# A nanobody against a DNA repair methyltransferase

The starting design is a nanobody modelled against two helices and the adjoining loops of methylated-DNA--protein-cysteine methyltransferase from a Moraxellaceae bacterium. All structures and outcomes here come from computer prediction, and real binding may differ.

Target: MGEKQQAILMALNAIPEGHVTSYGEVARRAGLPGYARMVCRVLRDLPDRSTTPWWRVIRADGRFGMDEDCVAGREQRQRLRAEGVNMSASKVTGPWWQA

Starting nanobody: EVQLVESGGGLVQPGGSLRLSCAASGYTVSTSRMGWYRQAPGKGREFVAAISSDGFKIYADSVKGRFTISRDNSKNTVYLQMNSLRAEDTAVYYCAAARYVSFDLDYWGQGTQVTVSS

Co-folded model of the target and the binder:
């Protein structure tokens, strides 16, 4: 249990400032291809005191994954904008985290 | 037991200022996302501002540039500085807190009335 979660957290904490990645890419980098749902679960259960850059994770199609009507969705958009990520109201165009 | 107690509301003229306080007990503000919501008569509750545990501040577009959220960890208190107040800012203001990034609000205060009127 903790080993997979730790690998996911390590991958999440490696996402560079000013870049985004997908849930599936986080799973792949954690050595857990196909575990995108577990990445979602780790992010959902992330305590607010965490320094993990959860806002840098979006859907593979570039959509945010969280509604702008909720505070977390507002925070994600405002944090990404502050980091200089290219986005419209509904989508992020990049830059994407590159291997 | 967690309690959030708002204070600092009142009657103020348009263009005026107020500072709201939210004193927390049974809950540590320095490691939590804290926020302010408001509810005007006949309307739904509306997000105003939030501050994340790392100090990142989030504002509704309608208050950006006029309101400032802050906290004093030594007093376990969150503040909302409201400047350039307008009639449309009239509402009951609520302090809220969440334990998780998702910001599903776990705790709410009882509210403090702010009235902006000539």
């Amino acid at each position: 249990m903790g080993e997979k979660q730790q690998a996911i957290l390590m991958a999440l904490n490696a996402i560079p400032e000013g870049h985004v990645t997908s849930y599936g890419e986080v799973a792949r980098r954690a050595g857990l291809p196909g575990y995108a749902r577990m990445v979602c679960r780790v992010l959902r259960d992330l305590p607010d005191r965490s320094t993990t850059p959860w806002w840098r994770v979006i859907r593979a199609d570039g959509r945010f994954g969280m509604d702008e009507d909720c505070v977390a969705g507002r925070e994600q958009r405002q944090r990404l904008r502050a980091e200089g990520v290219n986005m419209s109201a509904s989508k992020v165009t990049g830059p994407w985290w590159q291997a | 037991e967690v309690q959030l107690v708002e204070s600092g509301g009142g009657l103020v003229q348009p263009g005026g200022s107020l500072r709201l306080s939210c004193a927390a007990s049974g809950y540590t503000v320095s490691t939590s996302r804290m926020g302010w919501y408001r509810q005007a008569p006949g309307k739904g509750r509306e997000f105003v501002a939030a501050i994340s545990s790392d100090g990142f501040k989030i504002y509704a577009d309608s208050v950006k540039g006029r309101f400032t959220i802050s906290r004093d960890n030594s007093k376990n208190t969150v503040y909302l500085q409201m400047n350039s107040l307008r009639a449309e800012d009239t509402a009951v203001y609520y302090c809220a807190a969440a334990r998780y990034v998702s910001f599903d609000l776990d705790y709410w205060g009882q509210g403090t009335q702010v009235t902006v009127s000539s």

We number residues sequentially along each chain, without an antibody scheme. On one side, the binder's Arg33, Ser53, Arg99 and Val101 hydrogen-bond to the target loop carrying Leu46 and Asp48. On the other, CDR2 and the framework lie along the target helix from Val71 to Ala82. Salt bridges join the binder's Arg33 to Asp48 and Glu75, and its Asp54 to Arg79.

Each trial makes substitutions in the binder and is compared with the baseline, the best design so far.

## The Asp48 loop and the neighbouring helix

Trial 1 is S53L+F56Y+Y100V, and the predicted effect is strongly negative. The model cannot place this binder reliably. Leucine lacks the hydroxyl Ser53 offered the target's Asp48 loop, which may matter, but Phe56 and Tyr100 also change at the interface.

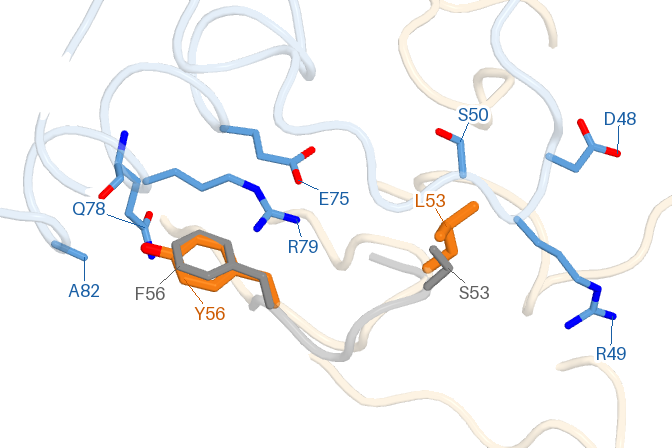
F56Y and S53L near target Asp48, Arg49, Gln78 and Arg79, with old side chains gray, new ones orange and target residues blue. The close-ups each come from a single predicted structure, whose polar contacts are dashed; the text goes by what most predictions agree on, which may be fewer bonds.

In trial 2, S53D+F103Y has a negative predicted effect. Tyr103 gains a hydrogen bond to the target's Glu75, but Asp53 puts a negative charge beside Asp48. Repulsion could explain why the binder's Arg33, Arg99 and Val101 lose their backbone hydrogen bonds with that loop.

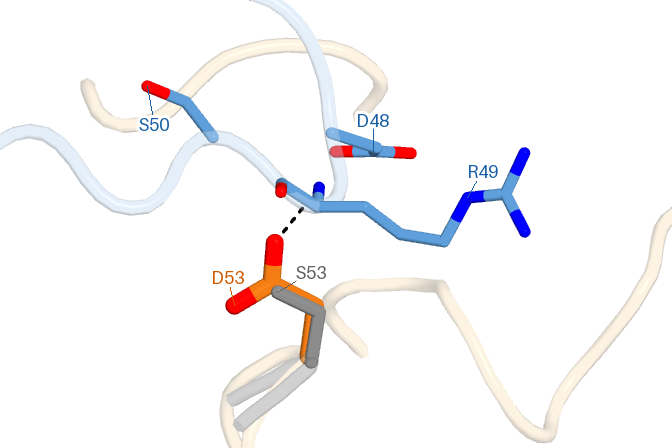
S53D beside target Asp48, Arg49 and Ser50.

For I58G+Y100R+V101K, trial 3, the prediction is sharply negative. No dependable pose emerges. Glycine removes the side chain that lay on the target helix, and lysine brings charge where Val101 met the target's Leu46 and Trp54; either could be costly.

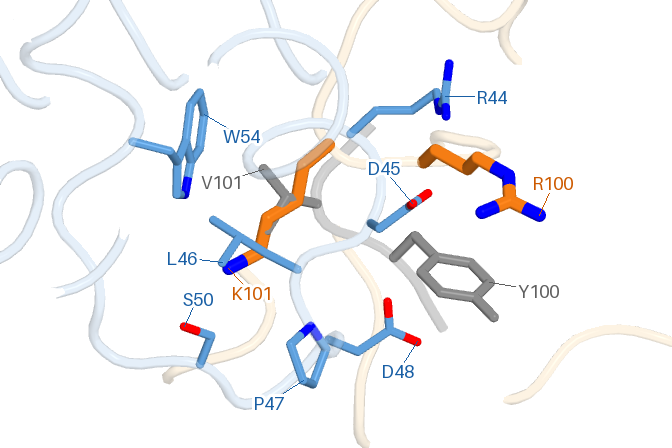
V101K and Y100R with target Asp45, Leu46, Asp48 and Trp54.

Trial 4, R33H+I58K, also has a large negative predicted effect. The binder's placement becomes uncertain. Histidine, shorter and mostly neutral, probably cannot reproduce Arg33's salt bridges, while Lys58 brings positive charge toward the target's Arg74.

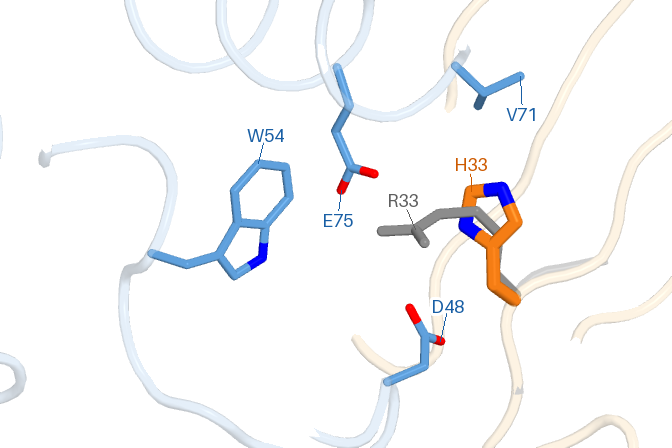
R33H, laid onto the earlier design's pose, near target Asp48, Val71 and Glu75.

## CDR3 and the surface from Leu46 to Val71

With V101I+L105F in trial 5, the predicted effect is positive. Ile101 keeps valine's backbone hydrogen bond to the target's Leu46 and extends its packing to Pro47 and Asp48. Phe105 reaches the target's Val71, where leucine had no stable contact. Both plausibly bury more nonpolar surface, and this pair becomes the baseline.

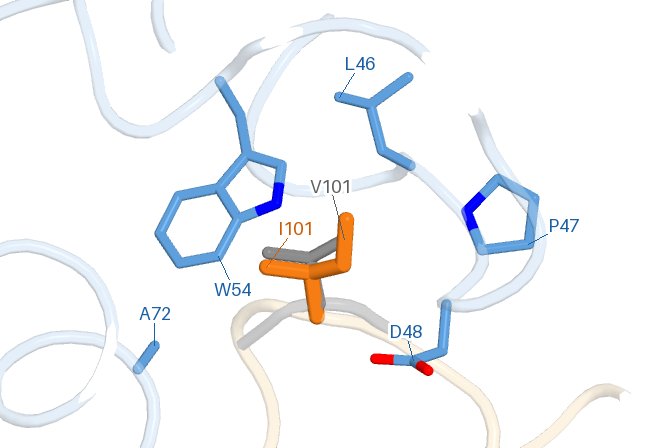
V101I among target Leu46, Pro47, Asp48 and Trp54.

Trial 6 brings D54W+I58Y+F103L and a strongly negative prediction. Tryptophan cannot make Asp54's salt bridge to the target's Arg79, and two larger rings may crowd the helix. Without a trustworthy pose, we cannot single out a cause.

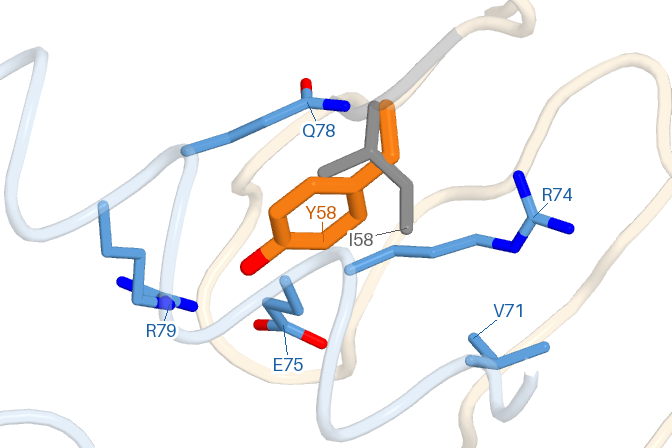
I58Y, laid onto the earlier design's pose, by target Arg74, Glu75 and Gln78.

The predicted effect of S32E+R33Q, trial 7, is heavily negative. Gln33 still hydrogen-bonds to the target's Asp48 and Glu75, but the salt bridges are gone, and Glu32 adds a like charge near Asp48. CDR1 has probably become too negative for this acidic patch.

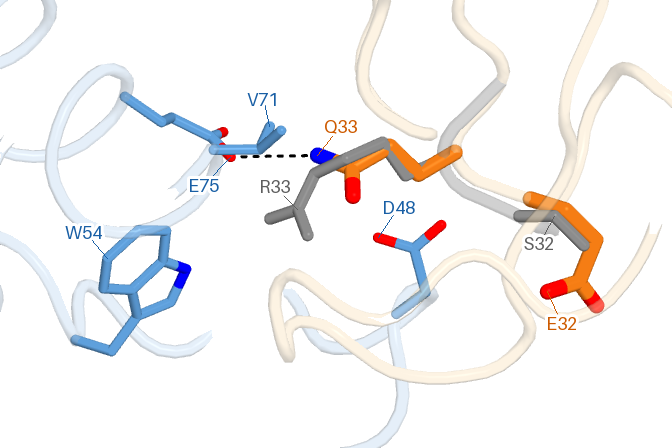
R33Q and S32E near target Asp48 and Glu75.

Trial 8, S52A+I101P, comes out neutral in prediction. Alanine gives up a hydrogen bond to the target's Glu75, and proline, lacking a backbone NH, loses the one to Leu46. Meanwhile the binder's Phe103 gains backbone hydrogen bonds to Val71 and Ala72, perhaps compensating. The baseline stays.

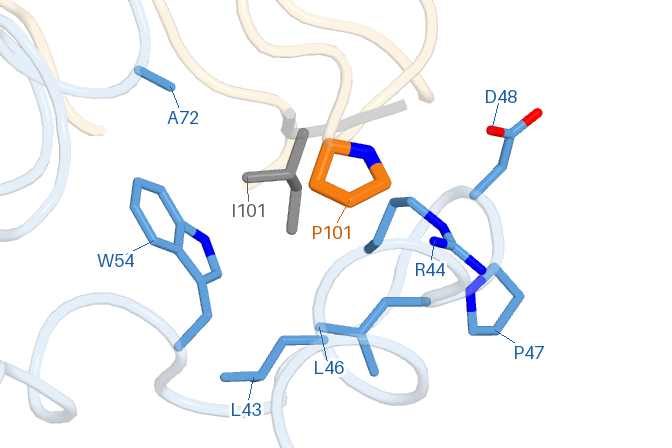
I101P with target Leu46, Pro47, Asp48 and Trp54.

In trial 9, Y100F+F105Y, the predicted effect is negative. Tyr100 rested on the target's Pro47, whereas phenylalanine only grazes that loop. Tyr105 meets Val71 as phenylalanine did, so its hydroxyl brings no visible benefit.

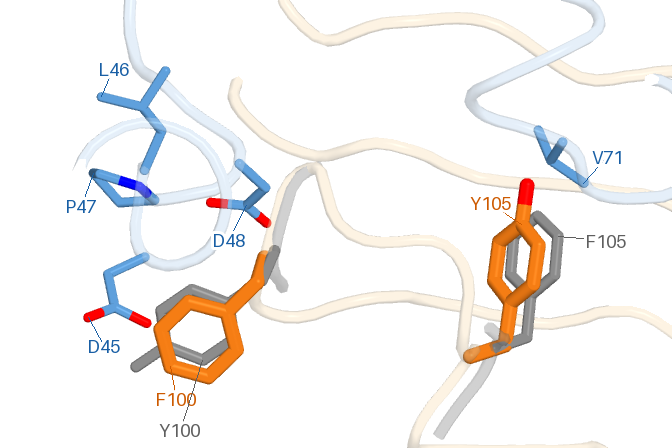
Y100F and F105Y with target Pro47, Asp48 and Val71.

S53K+I101L+F105W, trial 10, gives a large negative predicted effect. Lysine might seem to suit the target's Asp48, yet it forms no salt bridge and loses serine's hydrogen bonds to that residue. Leu101 drops the backbone bond to Leu46, and Trp105 finds nothing beyond Val71. Opposite charge evidently needs suitable geometry too.

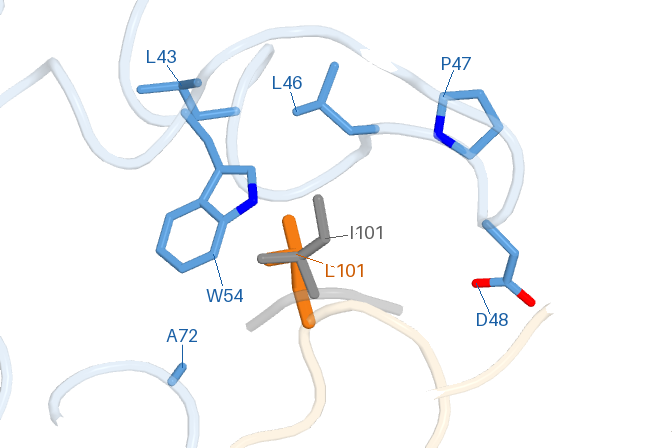
I101L near target Leu46, Pro47 and Trp54.

Trial 11 is I58G+D104R, with a strongly negative predicted effect. Again the model finds no convincing placement. Ile58 packed against the target's Glu75 and Gln78 while Asp104 only brushed the surface, so the lost packing is a reasonable suspect, though the charge reversal may contribute.

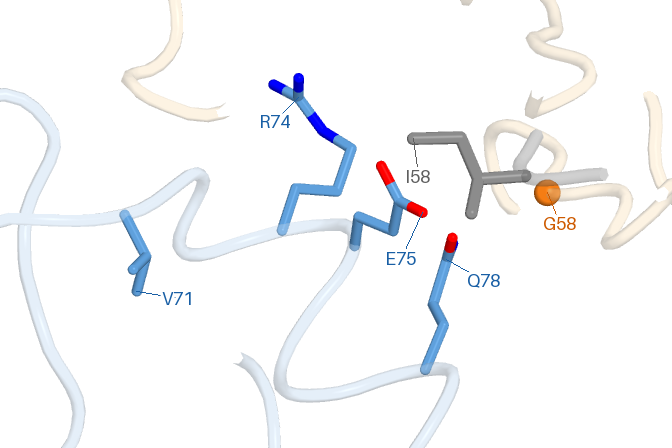
I58G beside target Arg74, Glu75 and Gln78.

## The flanks at Arg44, Arg49 and Met66

For S30N+I101W+F103L in trial 12, the predicted effect is positive. Asn30 reaches the target's Arg49 with a hydrogen bond that serine lacked. Where Phe103 hardly met the target, leucine nestles against Met66 and Ala72, with backbone hydrogen bonds to Val71 and Ala72. These gains apparently outweigh the losses: Trp101 holds no stable contact, and the binder's Arg33 lets go of Asp48. All three substitutions enter the baseline.

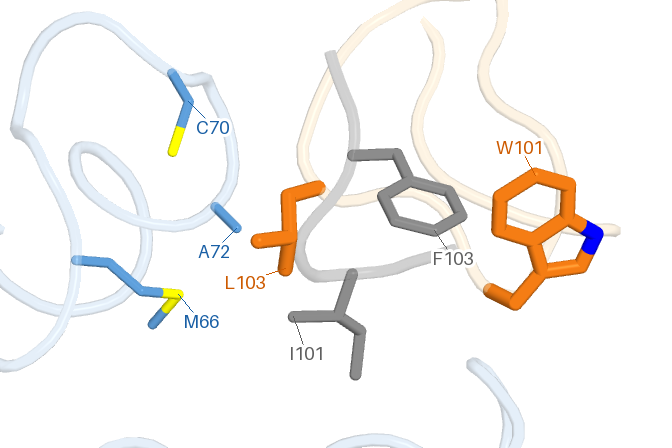
I101W and F103L, with the old binder laid onto the new pose, and target Met66, Cys70 and Ala72.

Trial 13, D54G+Y100N, is predicted to have a negative effect. Glycine removes a like-charge approach to the target's Glu75, but also the salt bridge to Arg79. Asn100 trades tyrosine's packing on Pro47 and Asp48 for a hydrogen bond to Asp48, which seems insufficient compensation.

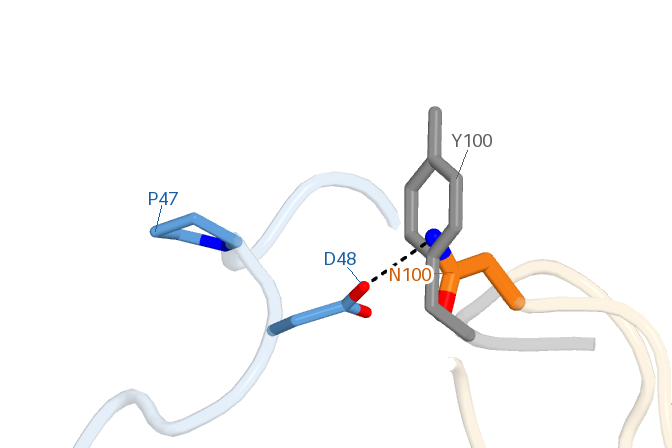
Y100N beside target Pro47 and Asp48.

The prediction for trial 14, I58L+L103F+D104S, is negative. Leu58 misses the target's Gln78, Phe103 loses the backbone bonds to Val71 and Ala72, and Ser104 gives up aspartate's packing on Cys70. Shape appears to matter even between similarly hydrophobic residues.

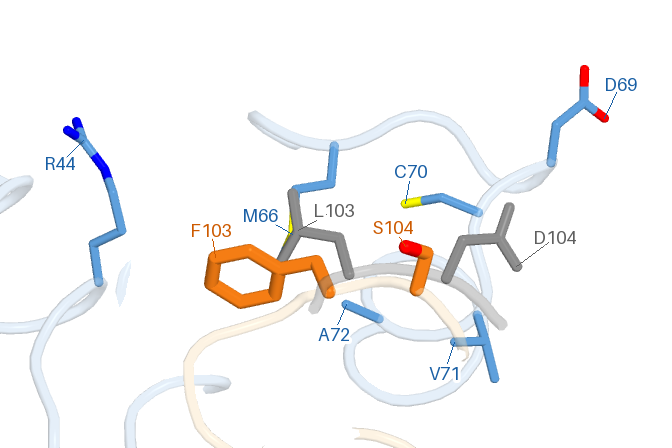
L103F and D104S with target Met66, Cys70, Val71 and Ala72.

F56H+Y100R, trial 15, has a negative predicted effect. His56 gains a hydrogen bond to the target's Gln78 and Arg100 a salt bridge to Asp48. However, packing on Ala82 and Pro47 disappears, as does the bond from the binder's Asn30 to Arg49. The new polar contacts do not seem to repay those losses.

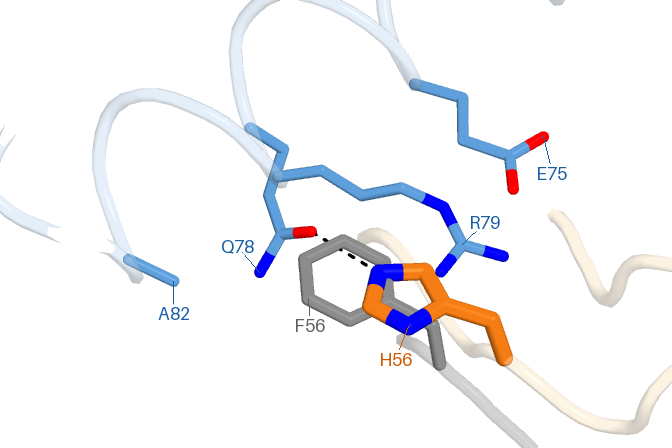
F56H along target Glu75, Gln78, Arg79 and Ala82.

Trial 16 is S52A+S102L, and the predicted effect is positive. Alanine surrenders a hydrogen bond to the target's Arg79, but Leu102 packs against Arg44, where serine had no lasting contact. The binder's Trp101 now rests on Leu46, and Tyr100 hydrogen-bonds to the backbone of Arg44. Better seating of CDR3 is a plausible explanation, and both substitutions join the baseline.

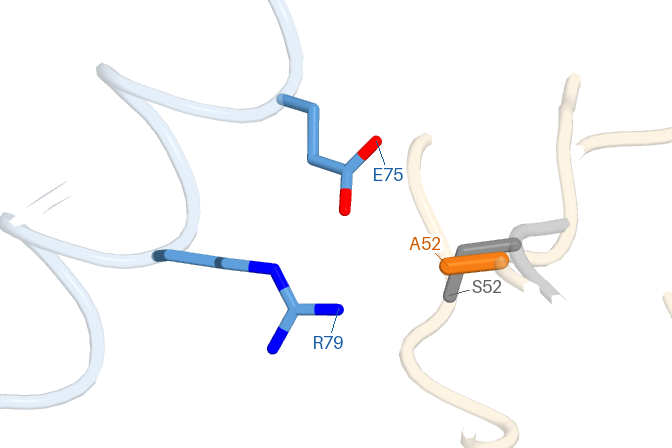
S52A near target Glu75 and Arg79.

In trial 17, F56Y+W101Y, the predicted effect is strongly negative. Both tyrosines gain hydrogen bonds, to the target's Gln78 and Trp54 respectively, but lose nonpolar contact with Ala82 and Leu46. The binder's Asn30, Thr31 and Ser53 also lose contacts with Asp48 and Arg49, suggesting a wider disturbance.

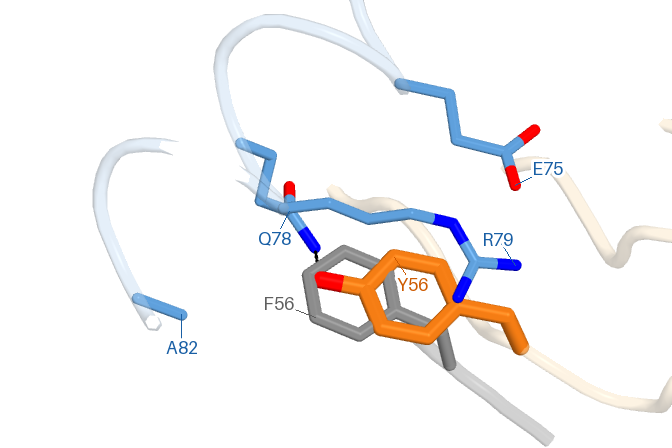
F56Y along target Glu75, Gln78, Arg79 and Ala82.

## The interface as a whole

The best design comes from trial 16 and carries S30N+S52A+V101W+S102L+F103L+L105F. Its interface is modelled with confidence, and the predicted effect relative to the start is strongly positive.

Final nanobody: EVQLVESGGGLVQPGGSLRLSCAASGYTVNTSRMGWYRQAPGKGREFVAAIASDGFKIYADSVKGRFTISRDNSKNTVYLQMNSLRAEDTAVYYCAAARYWLLDFDYWGQGTQVTVSS

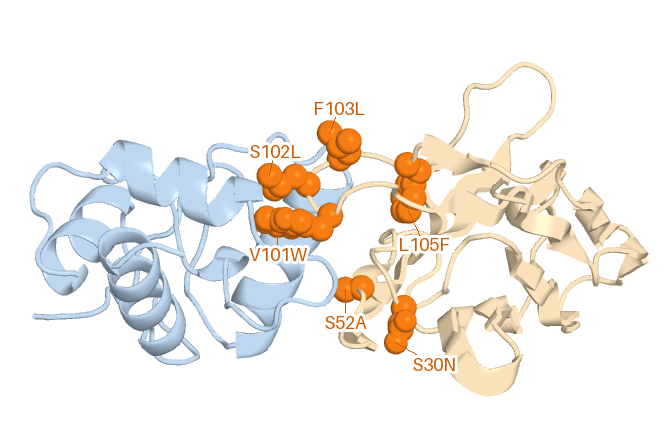
The final complex, with the target pale blue, the binder pale orange and side chains that differ from the start as orange spheres.

What does this target want? Every trial combines substitutions, so preferences at single positions are inferences. Along the target helix, the predictions favor the binder's Phe56 and Ile58 for packing, with Arg33 paired to Glu75 and Asp54 to Arg79. Beside the target's Asp48 and Arg49, they favor a small, neutral Ser53 and a hydrogen-bonding Asn30.

In CDR3, the predictions favor Tyr100 and a hydrophobic stretch: Trp101 on the target's Leu46 and Trp54, Leu102 on Arg44, and Phe105 on Val71. Leu103 accompanies them, although its contacts do not persist in the final model, and Asp104 touches the target at Cys70 and Val71.

They disfavor adding acidic side chains near the target's Asp48, enlarging binder position 53, replacing Arg33 or Ile58, and exchanging aromatic packing at positions 56 and 100 for extra polar contacts.